Reshaping a minibinder against the nucleotidase CysQ

The surface this binder covered on CysQ, a 3'(2'),5'-bisphosphate nucleotidase from Pseudomonadota, was an exposed strand edge flanked by nonpolar side chains and scattered charges. The 67-residue minibinder paired its first strand with that edge and laid its first helix across the adjoining sheet. All structures and binding effects here were model predictions, and experiments might show otherwise.

Target sequence: MPARDLALLTEAAREAGRIALRYWRKDPQVWDKGGEHGPVTEADLAVNDMLKAKLLDARPEYGWLSEETPDNADRLAVDTVFIVDPIDGTRAFVAGEETWAHSLAVQRS

Starting binder: RVPLERFLEMLDRSSAESGRPLSVAVVVFGQARDRRAFLPIAPDEYRARIRALTPDLSDPNGVLYED

Predicted starting complex, target first:
């Protein structure tokens, strides 16, 4: 149900913002993800963990694809998948700049 | 350099792998808790609209949508 998924994603995004703001401009722990992926902070992981728990508790039959979660093929076996970037613009987040976002989506057969 | 560019690439790759079209998306800018940026993106043709709404990254408050 697209309208019910929209409401779910909206609430999840608001909670993501509350979590991220606990770290923003508070010198969060930062590290390199390896390769050319750029930085990740403890805020990214906290938001990812909350989103995965909240969204999959609400929709246990959906697949999961996240920037901060190792991918696997299980999501290809289901009709519906969550696609998430917990903090898009992590470089801006680390710099204390305001141009970062929470991006959440559902793709459905 | 737009933050949503990576997200749009994720959506494109996932759709190409599975054939699943986009159903709904939400984007909320971090300081915009008092402002909502909701993109009810039904088909791929709205992808350019997302990019047009994010290129003004000098605006720290994000983009609002109302259905």
């Amino acid at each position: 149900m697209p309208a019910r998924d929209l409401a779910l994603l909206t609430e999840a995004a608001r909670e993501a913002g509350r979590i991220a703001l606990r770290y923003w401009r508070k010198d969060p722990q930062v590290w390199d993800k390896g390769g050319e992926h750029g930085p990740v902070t403890e805020a990214d992981l906290a938001v990812n963990d909350m989103l995965k728990a909240k969204l999959l508790d609400a929709r246990p039959e959906y697949g999961w694809l996240s920037e901060e979660t190792p991918d696997n093929a299980d999501r290809l076996a289901v009709d519906t998948v969550f696609i998430v970037d917990p903090i898009d613009g992590t470089r801006a987040f680390v710099a204390g700049e305001e141009t970062w976002a929470h991006s959440l989506a559902v793709q459905r057969s | 350099r737009v933050p949503l560019e990576r997200f749009l690439e994720m959506l494109d790759r996932s759709s190409a792998e599975s054939g699943r079209p986009l159903s709904v998306a939400v984007v909320v800018f971090g300081q915009a808790r008092d402002r909502r940026a909701f993109l009810p993106i039904a088909p791929d043709e709205y992808r350019a609209r997302i990019r047009a709404l994010t290129p003004d990254l000098s605006d720290p408050n994000g983009v609002l949508y109302e259905d």

Each round made one or more swaps in the parent, the best design up to that point.

Round 1 swapped F to L at position 7, and the variant was predicted to fall behind the parent. From the first helix, binder F7 had rested against target I83, S103, L104 and A105. The leucine variant could not be placed reliably, so its contacts offered no explanation.

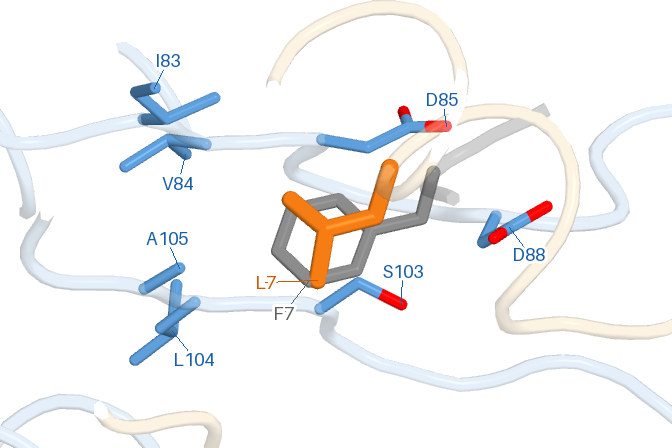
F to L at position 7, with the old side chain gray, the new one orange, and target residues including I83, S103 and A105 blue. These views use one predicted model apiece and draw its polar contacts as dashes; a bond that most other predictions lack is treated as absent in the text.

Round 2 combined R to N at position 33 with F to L at position 38, and the variant kept its predicted affinity. Both sat in the binder's second helix, which probably contributed little: position 33 made no lasting contact either way, and position 38 lost only a faint touch on target T10. The parent stayed.

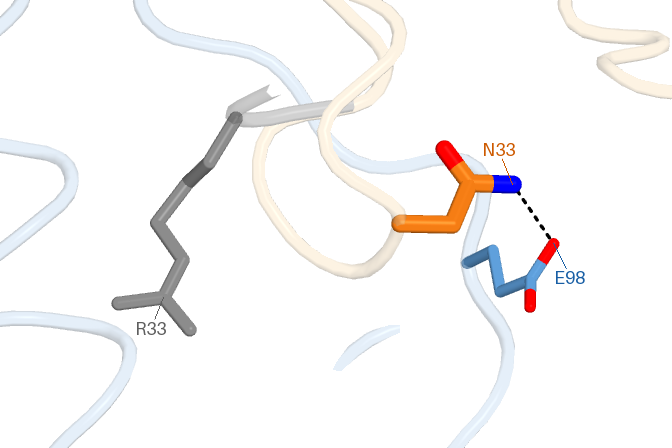
R to N at position 33 near target E98, with the old binder overlaid on the new pose.

In round 3, with R to N at position 6 and Q to K at position 31, modelled engagement was preserved and the parent stayed. Binder position 6 gave up its salt bridge to target E67, while loop position 31 left target W24 but stayed against E98. A new hydrogen bond from binder S23 to target R108 may have compensated.

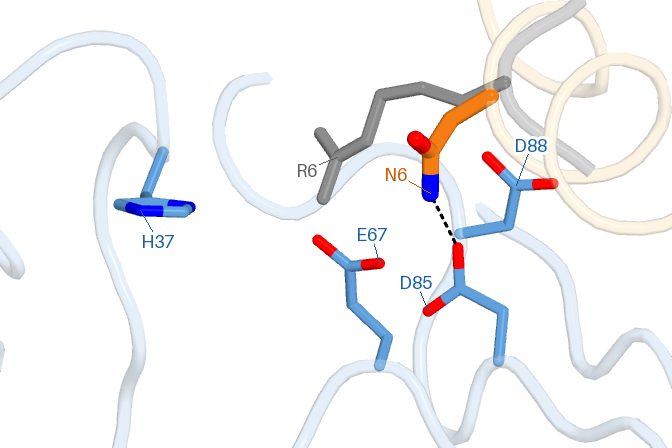
R to N at position 6, with target E67, D85 and D88.

Round 4 brought S to A at position 15 and V to I at position 27, and the computed consequence was a loss. Binder position 15 still grazed target Q107. On the strand, position 27 moved from target S103 to L9 and T10, with a backbone bond to L104, while binder Q31 lost target W24. The strand may have been seated differently, though neither swap was tested alone.

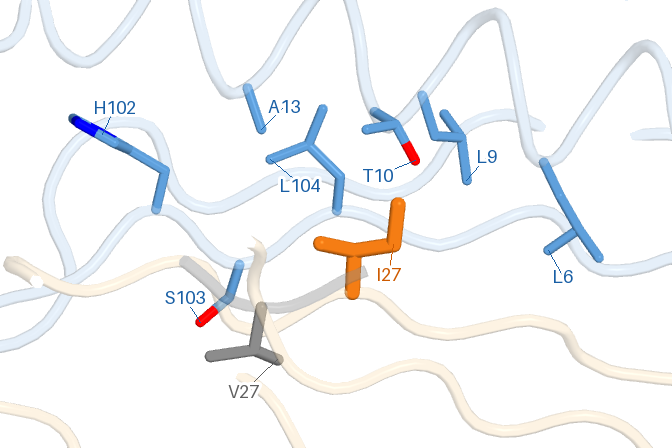
V to I at position 27, with target L9, T10, S103 and L104.

For round 5, A to M at position 25, the predicted call was no difference. The binder's alanine had fitted against target A105, whereas methionine only skimmed L6, L104 and A105. The longer side chain apparently found no pocket to fill and was not kept.

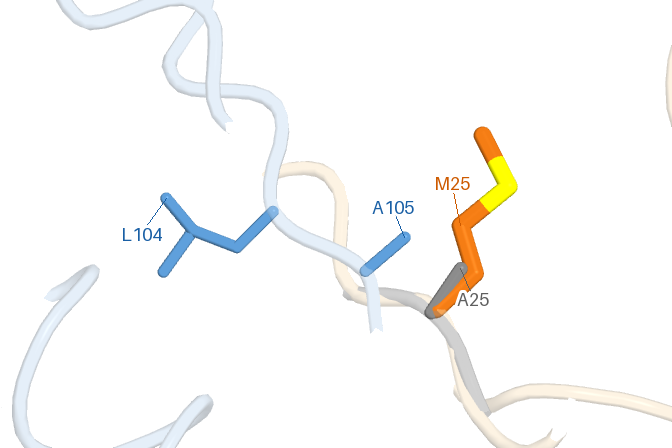
A to M at position 25, with target L104 and A105.

Round 6, S to E at position 23, was a predicted winner for binding. This strand position kept its backbone bond to target V106, and glutamate added a salt bridge to target R108, which plausibly outweighed repulsion from nearby target D5. Binder L64 also met target R14. This design became the parent.

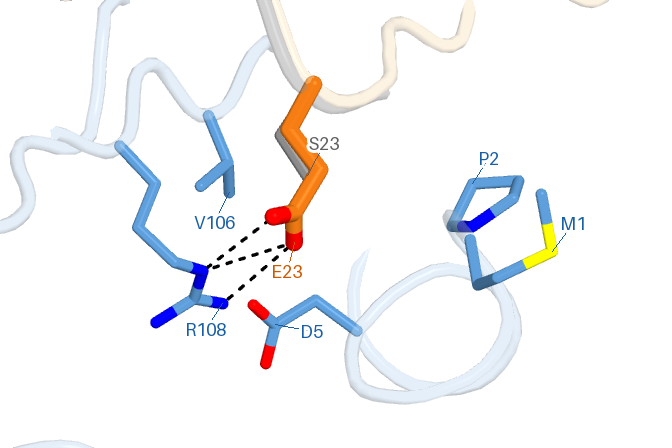
S to E at position 23, with target D5, V106 and R108.

Round 7 tested P to A at position 3 with Q to N at position 31, and the prediction put it far behind the parent. Binder position 3 still brushed target D88. The shorter N31 traded packing against target W24 and E98 for contact with W100 and a hydrogen bond to the E98 backbone. The binder shifted, and its R20 lost bonds to the backbone of target R75 and V78, so the damage may have spread well beyond the swaps.

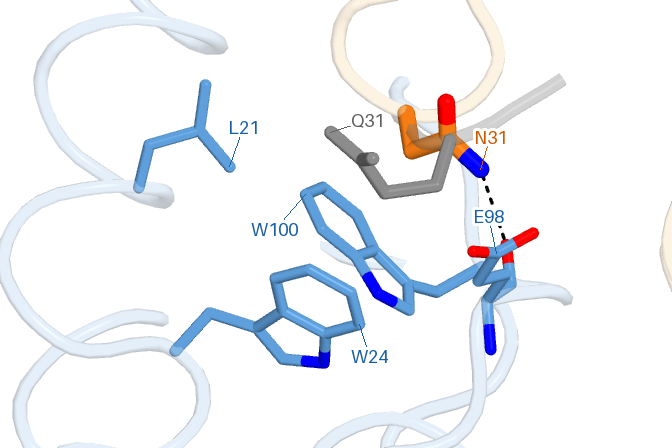
Q to N at position 31, with target W24, E98 and W100.

The round 8 variant, P to R at position 21 with P to L at position 55, gained greatly in predicted affinity and became the parent. Binder position 21 kept its backbone bond to target R108. Position 55, previously unengaged on the second strand, now nestled against target G17, L21 and W100. Covering that nonpolar patch was a plausible benefit, but removing proline from the first strand could also have helped.

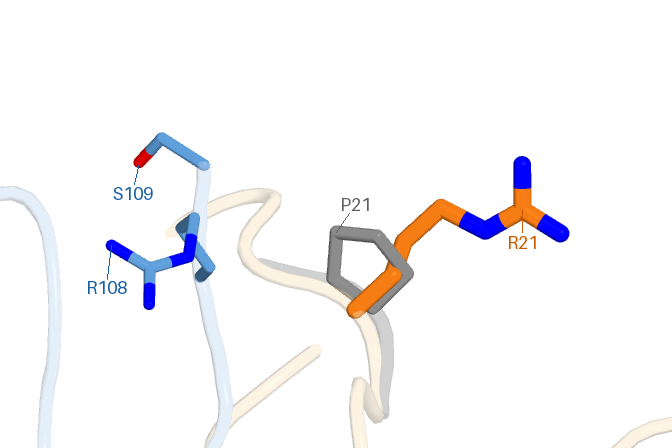
P to R at position 21, with target R108 and S109.

When the binder took on L to R at position 22 in round 9, its modelled engagement was severely impaired. Leucine had only grazed the target strand, while arginine lay along target Q107 to S109 and hydrogen-bonded to S109 and the V78 backbone. However, binder R6 lost contacts with target E67, D85 and I87, suggesting that the local gains came at the helix's expense.

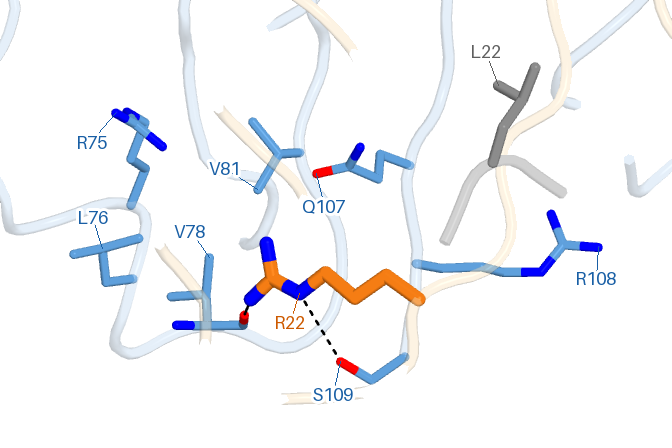
L to R at position 22 near target V78, Q107 and S109, with the old binder overlaid on the new pose.

Round 10 paired L to F at position 4 with F to L at position 7, making no computed difference to complex formation. Binder F4 loosened from target D88, and L7 kept target S103 but lost A105. New packing of binder P3 against target T99, W100 and A101 may have offset this. The parent stayed.

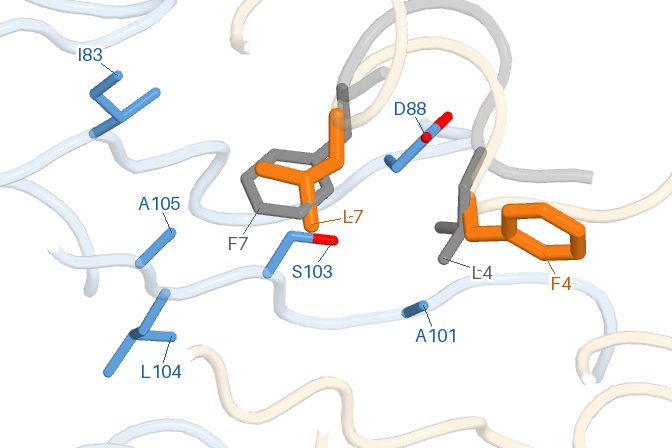
L to F at position 4 and F to L at position 7, with target D88, S103 and A105.

For round 11, L to G at position 4 with V to I at position 26, the predicted call was better, and both were carried forward. Binder G4 replaced packing against target D88 with a backbone hydrogen bond. The larger I26 retained target L9 and T10 and extended its packing to A13 and L104. Either a more pliable loop or fuller nonpolar packing could have been responsible.

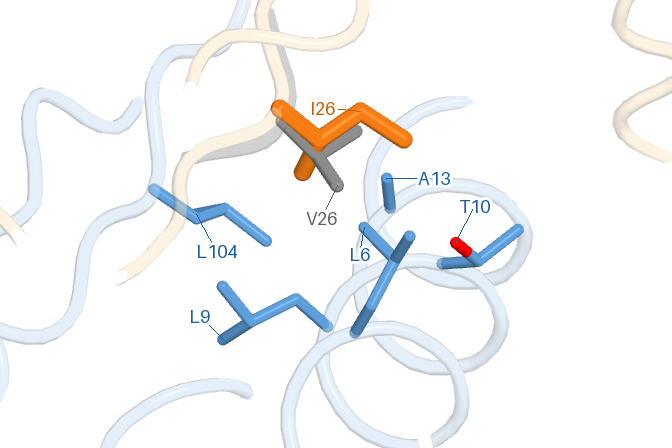
V to I at position 26, with target L9, T10, A13 and L104.

Round 12, L to Y at position 55, was neutral for predicted binding. Tyrosine stayed against target G17 and W100, lost L21, and hydrogen-bonded to H102 and the backbone of A13 and G17. Those bonds may only have repaid the cost of burying a hydroxyl. Leucine was retained.

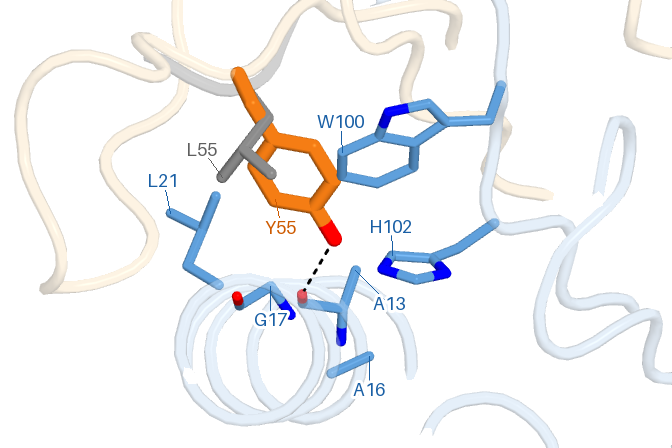
L to Y at position 55, with target A13, G17, L21, W100 and H102.

Round 13 tested V to N at position 27 with P to K at position 60, which came out far behind the parent in the prediction. Binder N27 hydrogen-bonded to target S103, while loop position 60 lost its light touch on target R18 and L21. The binder shifted, and its R6 let go of target D85, I87 and D88. Asparagine suits strands less well than valine, but losing the loop's proline may also have mattered.

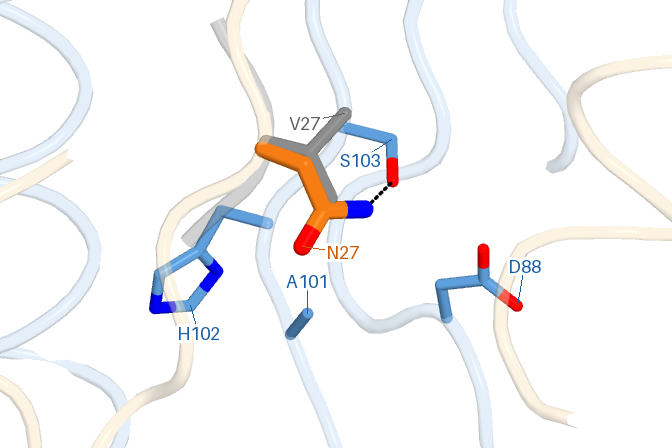
V to N at position 27, with target A101, H102 and S103.

The round 14 variant, F to R at position 29, lost much of its predicted affinity. The binder's ring had covered target A101, whereas arginine scarcely reached W100 or A101. Binder I26 also lost packing against target L104, and binder Q31 its bond to target T99. A flexible, charged side chain seemed a poor match for this nonpolar spot.

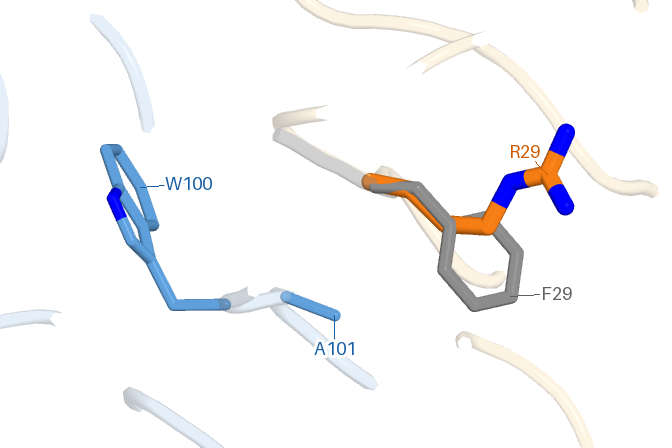
F to R at position 29, with target W100 and A101.

With R to E at position 51 and L to F at position 64 in round 15, expected engagement was preserved. Binder position 51 drew back from target L6, while F64 added target A13 to the existing contact with R14. The effects may have cancelled, and the parent stayed.

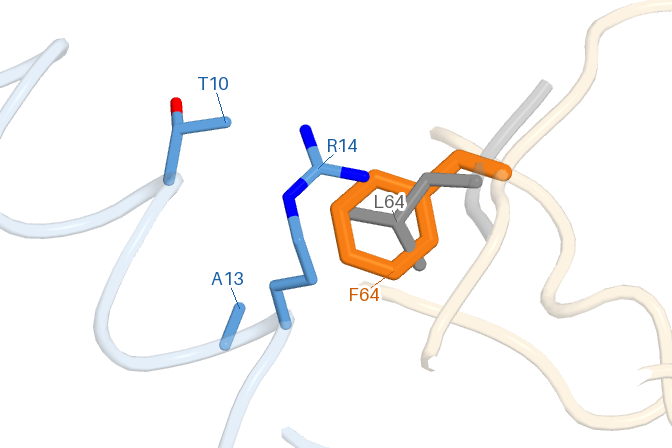
L to F at position 64, with target T10, A13 and R14.

Round 16 brought G to P at position 30 and L to I at position 53, and the computed consequence was a large loss. Binder I53 just reached target T10. Binder P30 pressed against target G17, W100 and H102, but glycine's backbone bond to W100 vanished. Proline lacks an amide hydrogen and restricts the backbone, making it the likelier cause, though it was not tested alone.

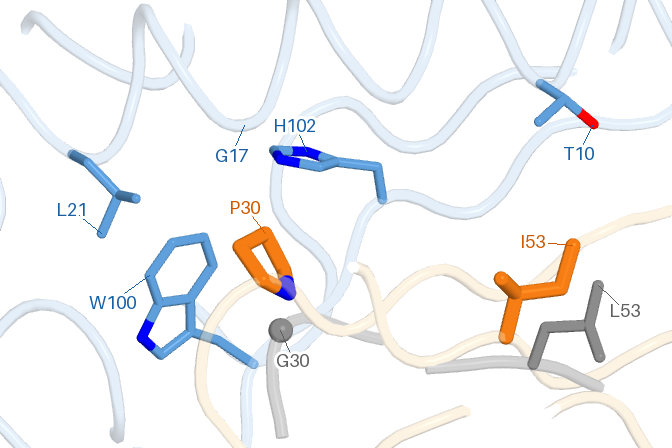
G to P at position 30 and L to I at position 53 near target T10, W100 and H102, with the old binder overlaid on the new pose.

For round 17, I to L at position 26, the predicted call was no difference. Leucine kept target L9, T10 and the backbone bond to L104, but no longer packed against A13 or L104. That extra packing thus seemed dispensable, although binder F7 meeting target I83 may have compensated. Isoleucine stayed.

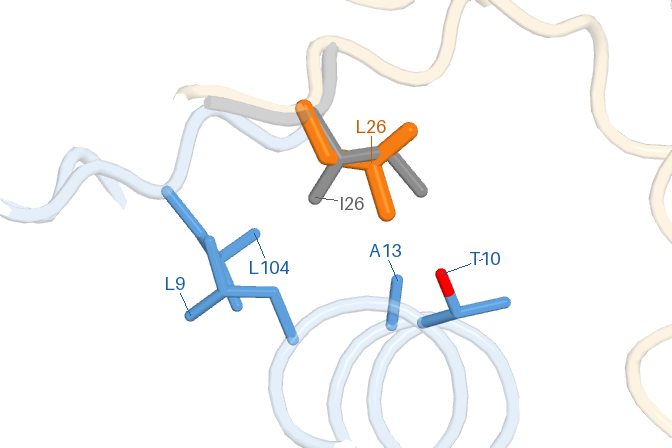
I to L at position 26, with target L9, T10, A13 and L104.

Round 18, F to L at position 7 with D to N at position 56, was neutral for modelled binding and was not kept. Binder L7 held target S103 but lost L104 and A105, and position 56 still grazed target L21. A new salt bridge from binder R1 to target D88 may have balanced the contacts lost by binder L7 and R6.

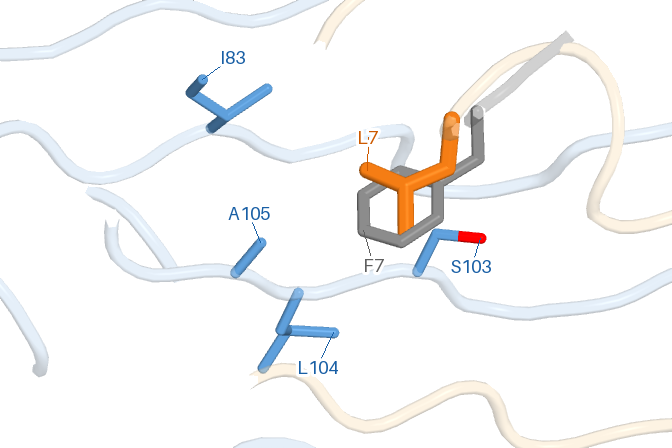
F to L at position 7, with target I83, S103, L104 and A105.

The best design was the parent from round 11, predicted to bind far better than the start and with a confidently modelled interface. It carried L to G at position 4, P to R at position 21, S to E at position 23, V to I at position 26 and P to L at position 55.

Final binder: RVPGERFLEMLDRSSAESGRRLEVAIVVFGQARDRRAFLPIAPDEYRARIRALTLDLSDPNGVLYED

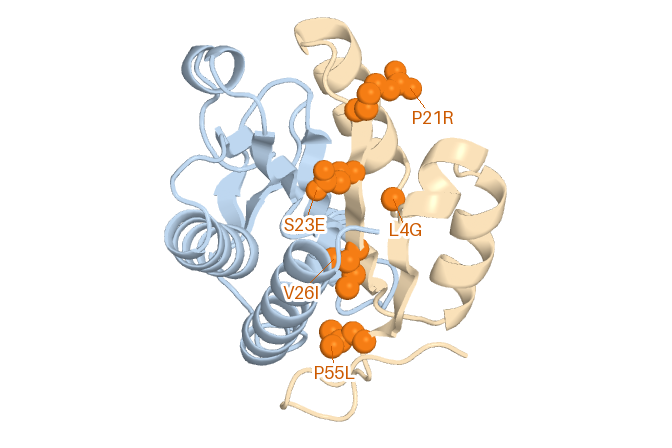
The whole final complex, with the target pale blue, the binder pale orange, and side chains that differ from the start as orange spheres.

The predictions favored a binder whose positions 21 to 30 paired backbone to backbone with the target from R108 to W100. Along that stretch they favored glutamate at 23 beside target R108, isoleucine or leucine at 26 against target L9 and T10, and phenylalanine at 29 over target A101. Leucine or tyrosine at binder position 55 suited the patch around target G17 and W100. On the helix side, binder F7, M10 and L11 supplied nonpolar packing, with leucine at 7 tolerated only in some backgrounds, while binder R6 met target E67 and D85, and binder R20 held the target backbone at R75 and V78.

The predictions disfavored arginine at binder positions 22 and 29. With less certainty, because these came in pairs of swaps, they also argued against isoleucine or asparagine at 27, proline at 30 and asparagine at 31. Overall, they favored side chains that matched the neighboring charge or nonpolar surface while leaving the strand pairing and the helix in place.